Designing a minibinder against the flagellar export chaperone FliS

FliS is a bacterial chaperone that binds flagellin before its export. The site used here was a mostly helical surface that mixed aromatic, aliphatic and charged side chains and included a loop with exposed backbone.

Target sequence: MNLAFALNTYNQTKATSEANKKDGYEAVKYALDQVIGSMEKLNNGLKAEEKEHHFERALSSIYFLQKCLDFEQGGELAKNLFKVYEYCRVQIIEFALKGTVKKLDTAIEFVQTILEGWEGIRT

Starting binder, 68 residues: SANEKASLITKLPDPSDLASPEKREASRLEAAKKAQEEFGLDNASDLTEEQIREAAREVLEGLRELAQ

Backbone model:
Amino acid sequence: MNLAFALNTYNQTKATSEANKKDGYEAVKYALDQVIGSMEKLNNGLKAEEKEHHFERALSSIYFLQKCLDFEQGGELAKNLFKVYEYCRVQIIEFALKGTVKKLDTAIEFVQTILEGWEGIRT
Amino acid sequence: SANEKASLITKLPDPSDLASPEKREASRLEAAKKAQEEFGLDNASDLTEEQIREAAREVLEGLRELAQ
């Protein structure tokens, strides 16, 4: 996913600061889905153009997720989320540098665990 | 509501903060700086895979608690 796609998705989910608060669940869920989906695509092997697209999509989604964290309100939960997101960021960059020997299976597992919990807060 | 629960952990950024490569990099550096303040120098990138797995489990548990 390129930056324009990530930005368009963000814009589609909000109109104002207060609307962001009302749409925050779906924006984060969307970004989590995009990270997982792009990492899965990268794991399966891709042509050069598709690889670049999914690399940018995964990284842009992670930047969004990290920027979204409220450490003052979220405390330990936000801290642990940051740890997982940062791990994934590093793994994706290492994948880009060493793709033939690099796996993203563990990073995918960790984000899937987060997504499971995130989906559970919907009542 | 799900949005109210999400707002306890997250705050959506202003779209202009993500509008250019320069602003994306600034956002990354800001996030890394906050991580440094929480964990000390380089400790987020120094965590073992098992420590990250535990962090993921704690996230799941914390989100399940929030869901109640």

At the start, the binder's first helix and the loop after it made backbone hydrogen bonds with target Cys68, Asp70 and Gly74. Its third helix passed over target Tyr63 and Phe82, and its fourth ran from target Tyr87 and Phe110 to Trp118 and Ile121. All structures and effects on binding described here came from computation rather than measurement. Each design added mutations to the binder sequence of the best design so far and was compared with it.

1. R28Y/F39T came out ahead of the start in the prediction, and both mutations were kept. Binder Arg28, in helix 3, had sat near the like charge of target Arg89. Tyrosine stayed against target Tyr63 and hydrogen-bonded to Glu86 and Arg89, while Thr39 retained the contact with target Lys79. Trading repulsion for hydrogen bonds plausibly helped, though neither mutation was tried alone.

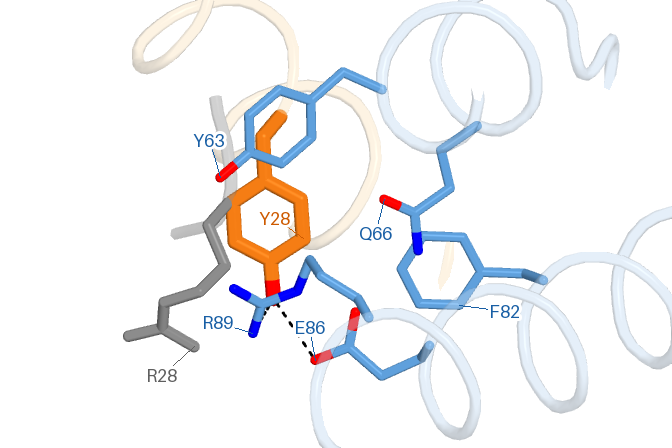
R28Y, with the old side chain gray, the new one orange, and target Tyr63, Gln66, Phe82, Glu86 and Arg89 blue. Each close-up shows one of several predicted models, with close polar atoms joined by dashes; the text follows the consensus of the predictions, so the two can differ.

2. N3D/E37K was predicted to bind worse and was dropped. In helix 1, binder Asn3 had hydrogen-bonded to target Asp23. Aspartate lost that bond and brought negative charges together, a possible cost. Position 37, in helix 3, made no lasting target contact as either glutamate or lysine.

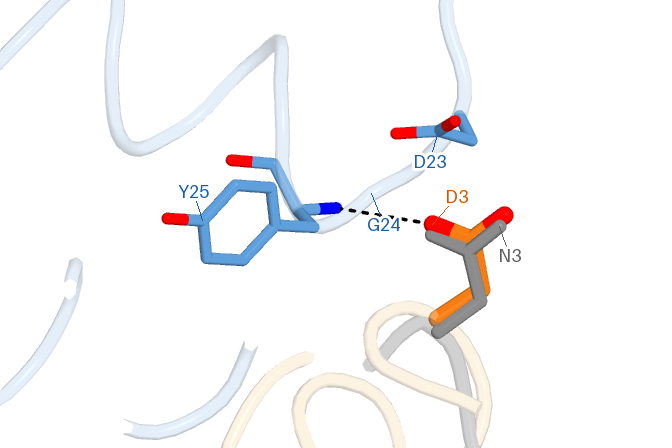
N3D beside target Asp23, Gly24 and Tyr25.

3. A6L/L63R fell far behind in the prediction. Leu6, in binder helix 1, added a contact with target Ile121, but Arg63, in helix 4, lost leucine's contacts with target Leu77 and Trp118. Binder Ala2 also left target Tyr25 and Arg122. A charge probably suited this nonpolar patch poorly, although the larger residue at position 6 may have contributed.

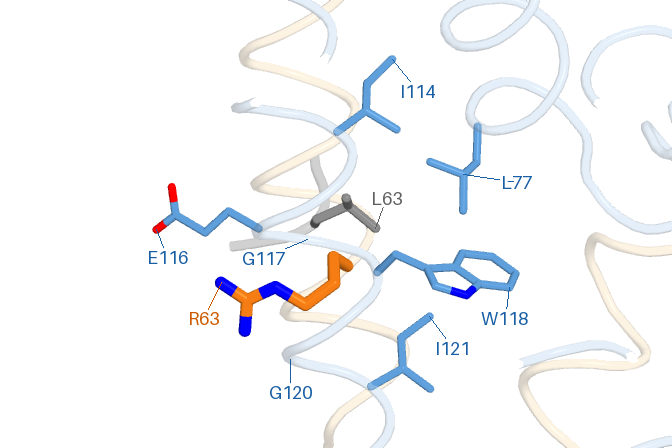
L63R among target Leu77, Gly117, Trp118 and Ile121.

4. With I52L/L60F, predicted binding was worse. Both mutations lay in helix 4. Leu52 no longer reached target Val84, whereas Phe60 kept target Thr113 and Glu116 and added Gly117. Isoleucine's branching may have fitted better beside Val84, but the two effects could not be separated.

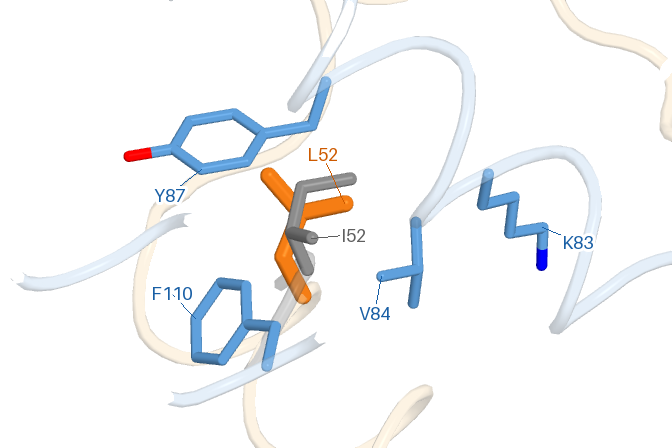
I52L with target Lys83, Val84, Tyr87 and Phe110.

5. L12I/K34E/R64H came out about level in the prediction and was not kept. In the binder's first loop, Ile12 held target Gly24 but lost Ala27. Position 34 touched target Phe71 with either charge, and His64 gave up a salt bridge to target Glu116. That bridge seemed dispensable, unless another change offset its loss.

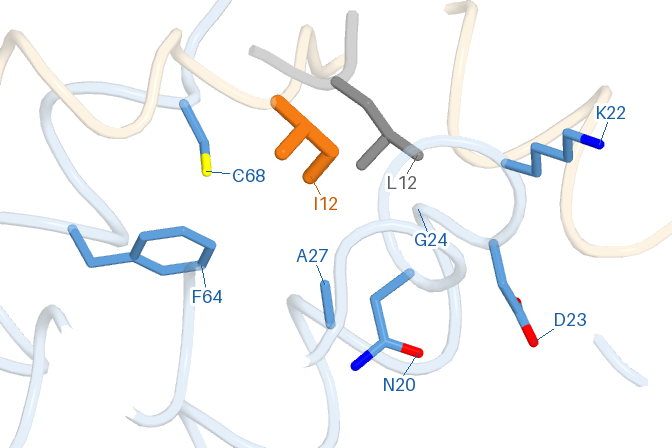
L12I near target Gly24, Ala27, Phe64 and Cys68.

6. N3R was predicted to bind worse. Arginine touched target Lys22 but gave up asparagine's hydrogen bonds to target Asp23 and the backbone of Tyr25. A positive charge near Asp23 might have looked attractive, yet no salt bridge formed. A short side chain able to reach the backbone apparently fitted better.

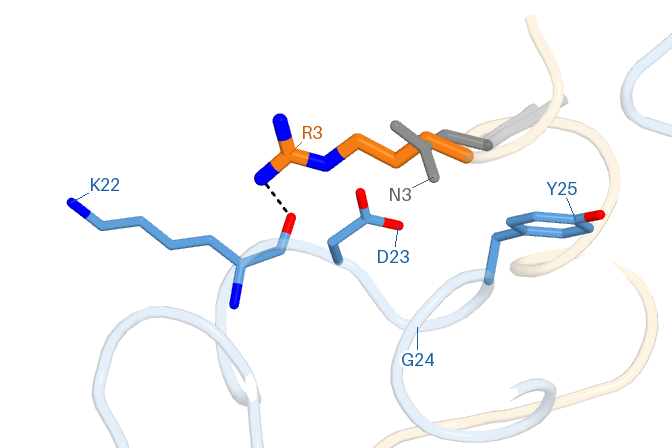
N3R with target Lys22, Asp23, Gly24 and Tyr25.

7. E38F left predicted binding about unchanged and was not adopted. The new ring, in helix 3, lay against target Phe71 as glutamate had, and also reached Glu72. Extra aromatic surface beside this target loop brought no evident benefit.

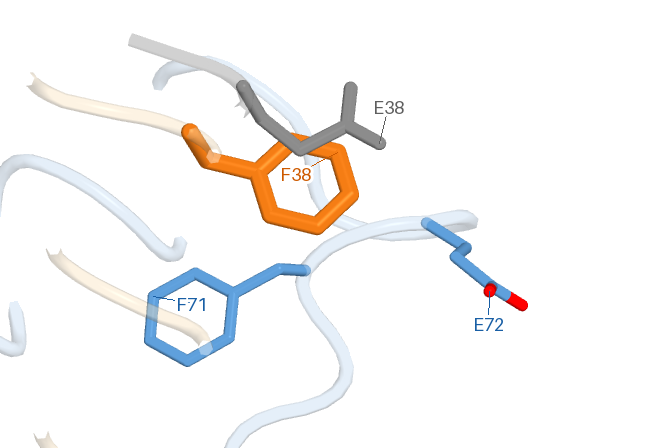
E38F beside target Phe71 and Glu72.

8. G62L came out behind in the prediction. Binder Gly62, in helix 4, had only grazed target Leu77, and leucine made fuller contact. Elsewhere, however, binder Tyr28 lost its hydrogen bond to target Glu86, and both it and Ala31 left target Gln66. The added bulk may have altered how the binder sat.

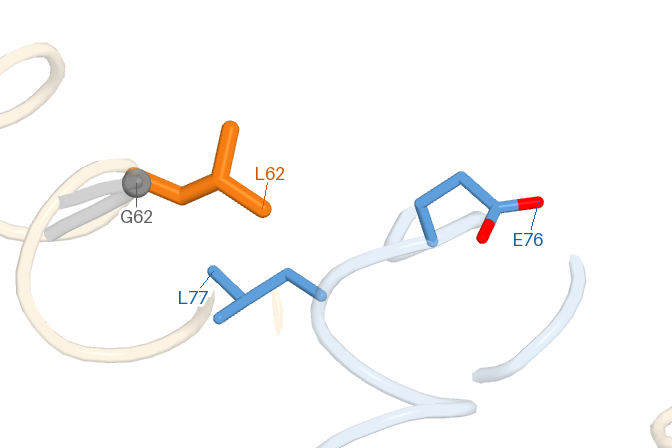
G62L next to target Glu76 and Leu77.

9. N3D/T10I/A31Q was predicted to bind better and replaced design 1 as the best design so far. In the binder's first loop, Thr10 had touched only target Cys68, whereas isoleucine also reached Gly24, Val28 and Trp118, a largely nonpolar pocket. In helix 3, Ala31 had simply rested on target Gln66, but glutamine hydrogen-bonded to the backbone of Gln66, Lys67 and Leu69. Binder Asp3 kept the bond to target Tyr25's backbone. Pocket filling and the new hydrogen bonds were both plausible causes, and N3D, also present in design 2, may merely have been carried along.

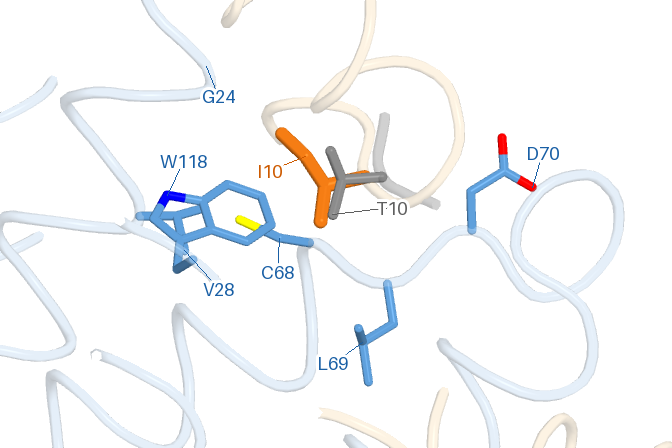
T10I among target Gly24, Val28, Cys68 and Trp118.

10. L47Q/I52F/A55T came out behind design 9 in the prediction. Binder Leu47, in the loop before helix 4, had rested against target Lys83, while glutamine found no stable partner. Phe52 lost target Val84, although Thr55 picked it up. Either loss could have mattered.

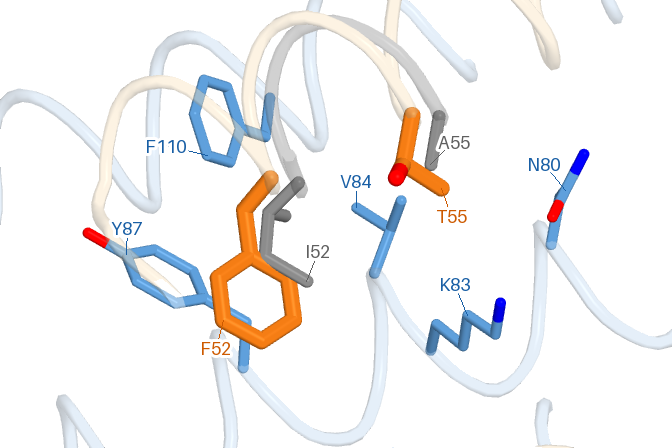
I52F/A55T with target Asn80, Lys83, Val84, Tyr87 and Phe110.

11. For L47K, predicted binding was far worse. The contact with target Lys83 disappeared, and binder Tyr28 lost its hydrogen bond to target Glu86. Leucine had probably covered the hydrocarbon stem of Lys83, a role ill suited to another positively charged residue.

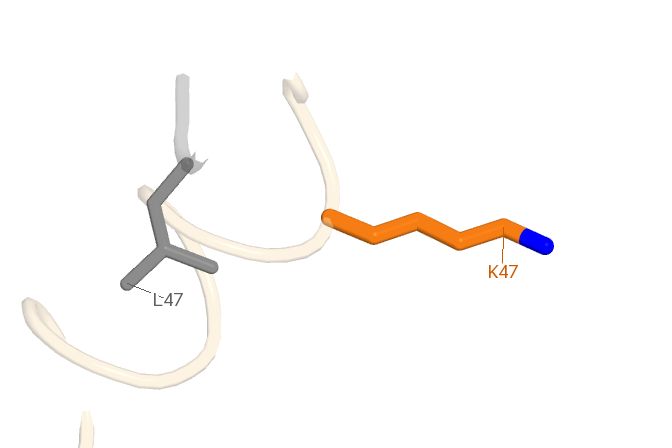
L47K, with the old binder laid onto the new pose and no target residue close enough to draw.

12. L47E landed far behind in the prediction. Despite its complementary charge, glutamate made no lasting contact with target Lys83. The binder shifted on the target, and its Arg24 left target Ser60 and Tyr63. Since both charges fared badly, position 47 appeared to need leucine's nonpolar character.

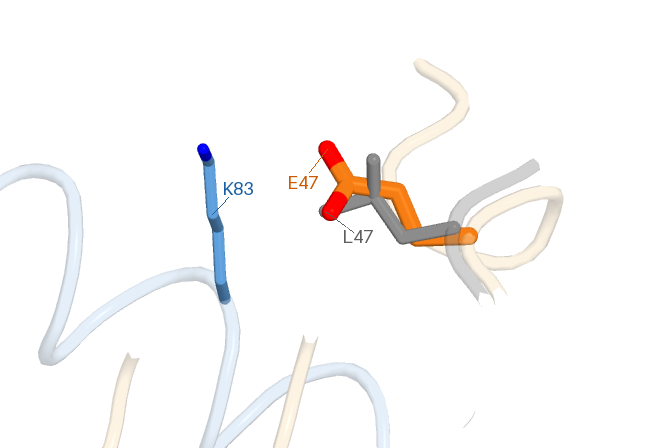
L47E with target Lys83.

13. P13W/E49L/L63S was predicted to bind far worse. Trp13, in the first loop, added contacts with target Thr16 and Tyr63. In helix 4, Leu49 could not hydrogen-bond to target Tyr87, and the small Ser63 lost target Leu77 and Trp118. The latter losses echoed design 3, although any of the mutations could have been responsible.

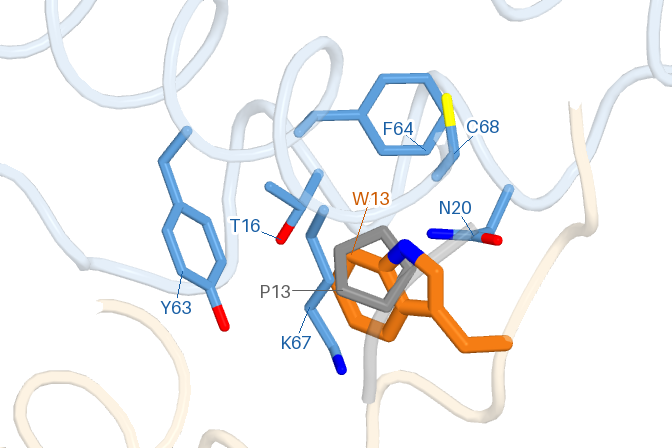
P13W near target Thr16, Tyr63, Phe64, Lys67 and Cys68.

14. The prediction put L47W/I52F far behind. Binder Trp47 still touched target Lys83, but Phe52 lost target Val84 and Phe110. Being hydrophobic was apparently not enough in this region, where large rings may have fitted less well than branched aliphatic side chains.

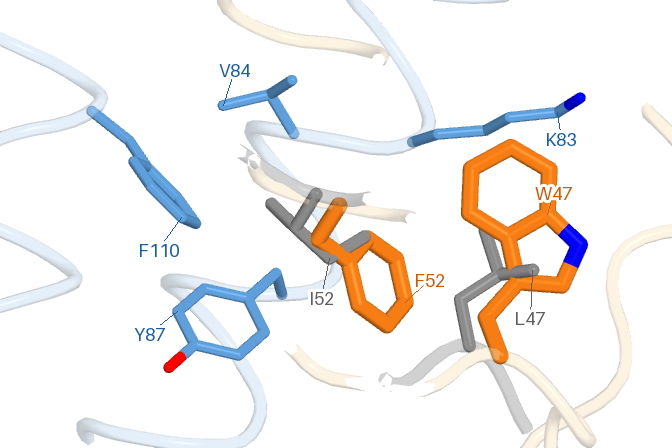
L47W/I52F with target Lys83, Val84, Tyr87 and Phe110.

15. I10Q made predicted binding far worse. Glutamine kept target Val28 and Cys68 but lost Gly24 and Trp118, and its amide was probably costly to bury there. This single mutation showed that position 10 mattered, without settling how much of design 9's gain came from isoleucine.

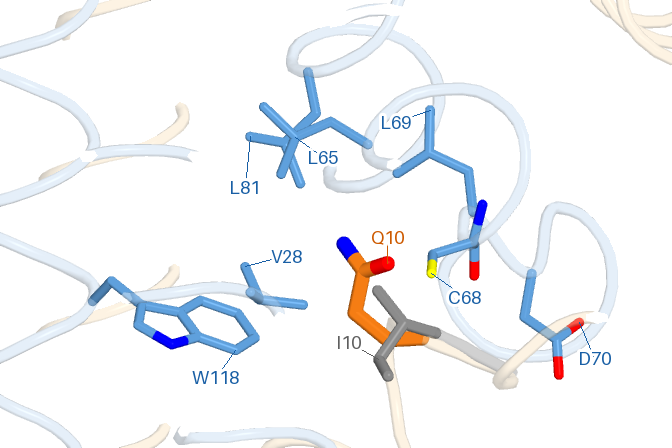
I10Q among target Val28, Cys68, Leu81 and Trp118.

16. L41N came out far behind in the prediction. Binder Leu41, in the loop after helix 3, had lain against target Lys83, and asparagine did not. Binder Glu30 also lost its salt bridge to target Lys67, and binder Gln31 its bond to target Gln66. The leucine may have both covered the target and steadied the neighbouring helix.

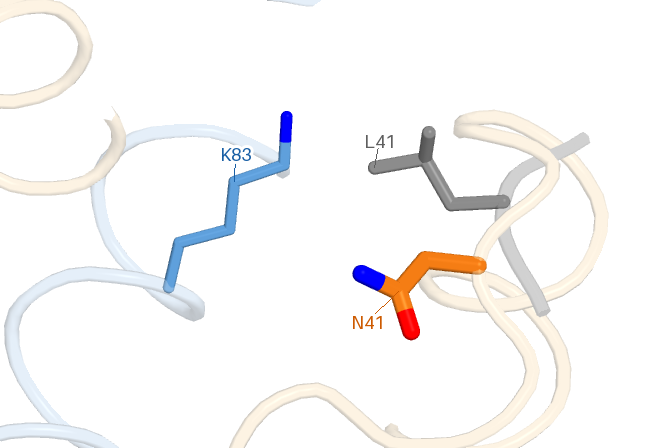
L41N with target Lys83.

17. E49D was predicted to bind worse. Aspartate preserved the charge and the hydrogen bond to target Tyr87, but no longer touched Thr106 or Phe110. Glutamate's extra methylene probably supplied useful reach from this end of helix 4.

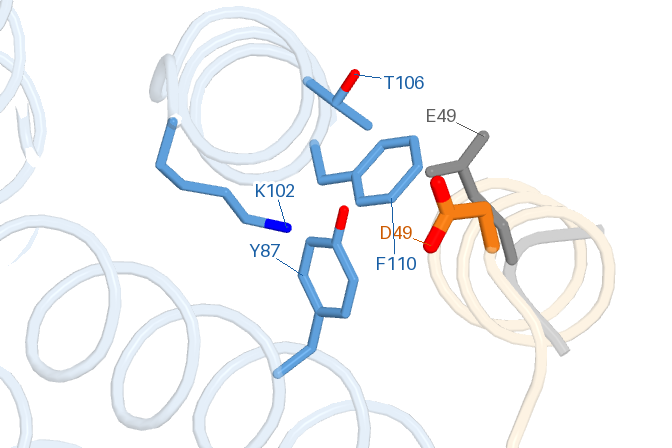
E49D near target Tyr87, Lys102, Thr106 and Phe110.

18. With Q31P/A67S, the design fell far behind in the prediction. Binder Pro31 still touched target Lys67 but lost all of glutamine's hydrogen bonds to the target backbone, and may have distorted helix 3. Ser67, ending helix 4, kept alanine's contact with target Ile121. Proline was the likelier cause, though it was not tried alone.

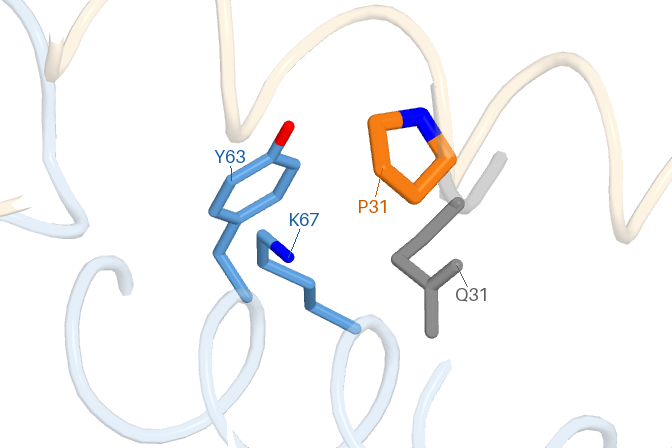
Q31P with target Tyr63 and Lys67, the old binder laid onto the new pose.

19. A44P came out ahead in the prediction and was kept. In the loop between helices 3 and 4, proline stayed on target Glu86 but lost alanine's contact with Phe82. Binder Glu49 gained a salt bridge to target Lys102, and binder Ala56 reached target Thr113. The local contacts did not explain the gain, but proline may have stiffened the loop in a favorable shape.

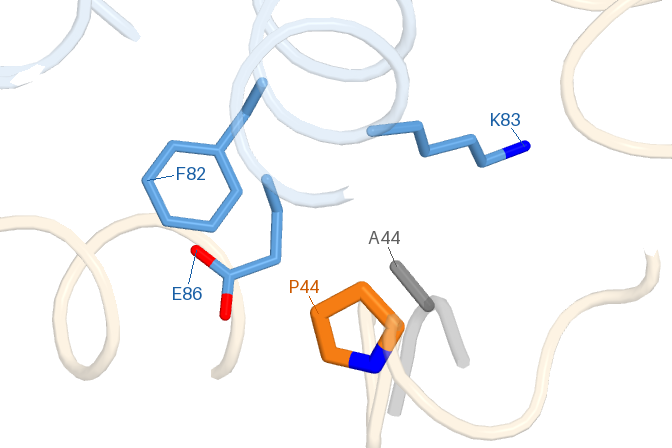
A44P beside target Phe82, Lys83 and Glu86.

Design 19 was the best overall. It carried N3D/T10I/R28Y/A31Q/F39T/A44P, had a confidently modelled interface, and was predicted to bind far better than the start.

Final binder: SADEKASLIIKLPDPSDLASPEKREASYLEQAKKAQEETGLDNPSDLTEEQIREAAREVLEGLRELAQ

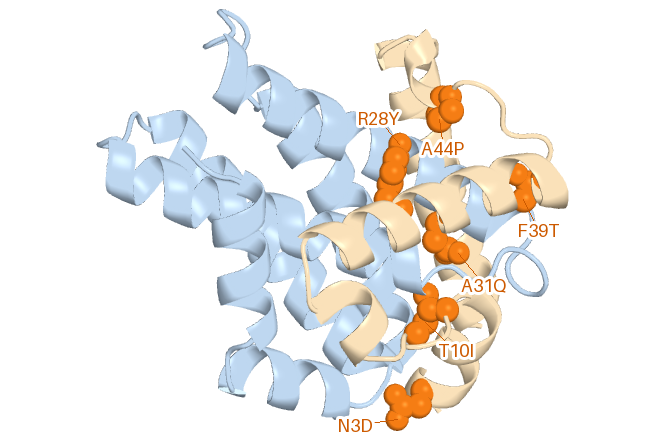
The whole final complex, with the target pale blue, the binder pale orange and side chains that differ from the start as orange spheres.

The predictions favored medium-sized aliphatic side chains at the binder's main nonpolar contacts. The clearest cases were Ile10, in the pocket by target Val28 and Trp118, and Leu41 and Leu47, against target Lys83. Binder Ile52, by target Val84 and Phe110, and binder Leu63, by target Leu77 and Trp118, fitted the same pattern, though they were changed only alongside other positions. Proline was preferred to alanine at binder position 44.

The favored polar residues had the right length to hydrogen-bond. Binder Tyr28 met target Glu86 and Arg89, and binder Gln31 reached the backbone around target Lys67, although both arrived with other mutations. Binder position 49 did better with glutamate than aspartate beside target Tyr87, and position 3 with asparagine than arginine beside target Tyr25.

The predictions argued against polar or charged replacements for the aliphatic anchors, even where an opposite charge lay nearby on the target, and against leucine in place of binder Gly62. More tentatively, they disfavored large rings at binder positions 47 and 52, and proline at position 31.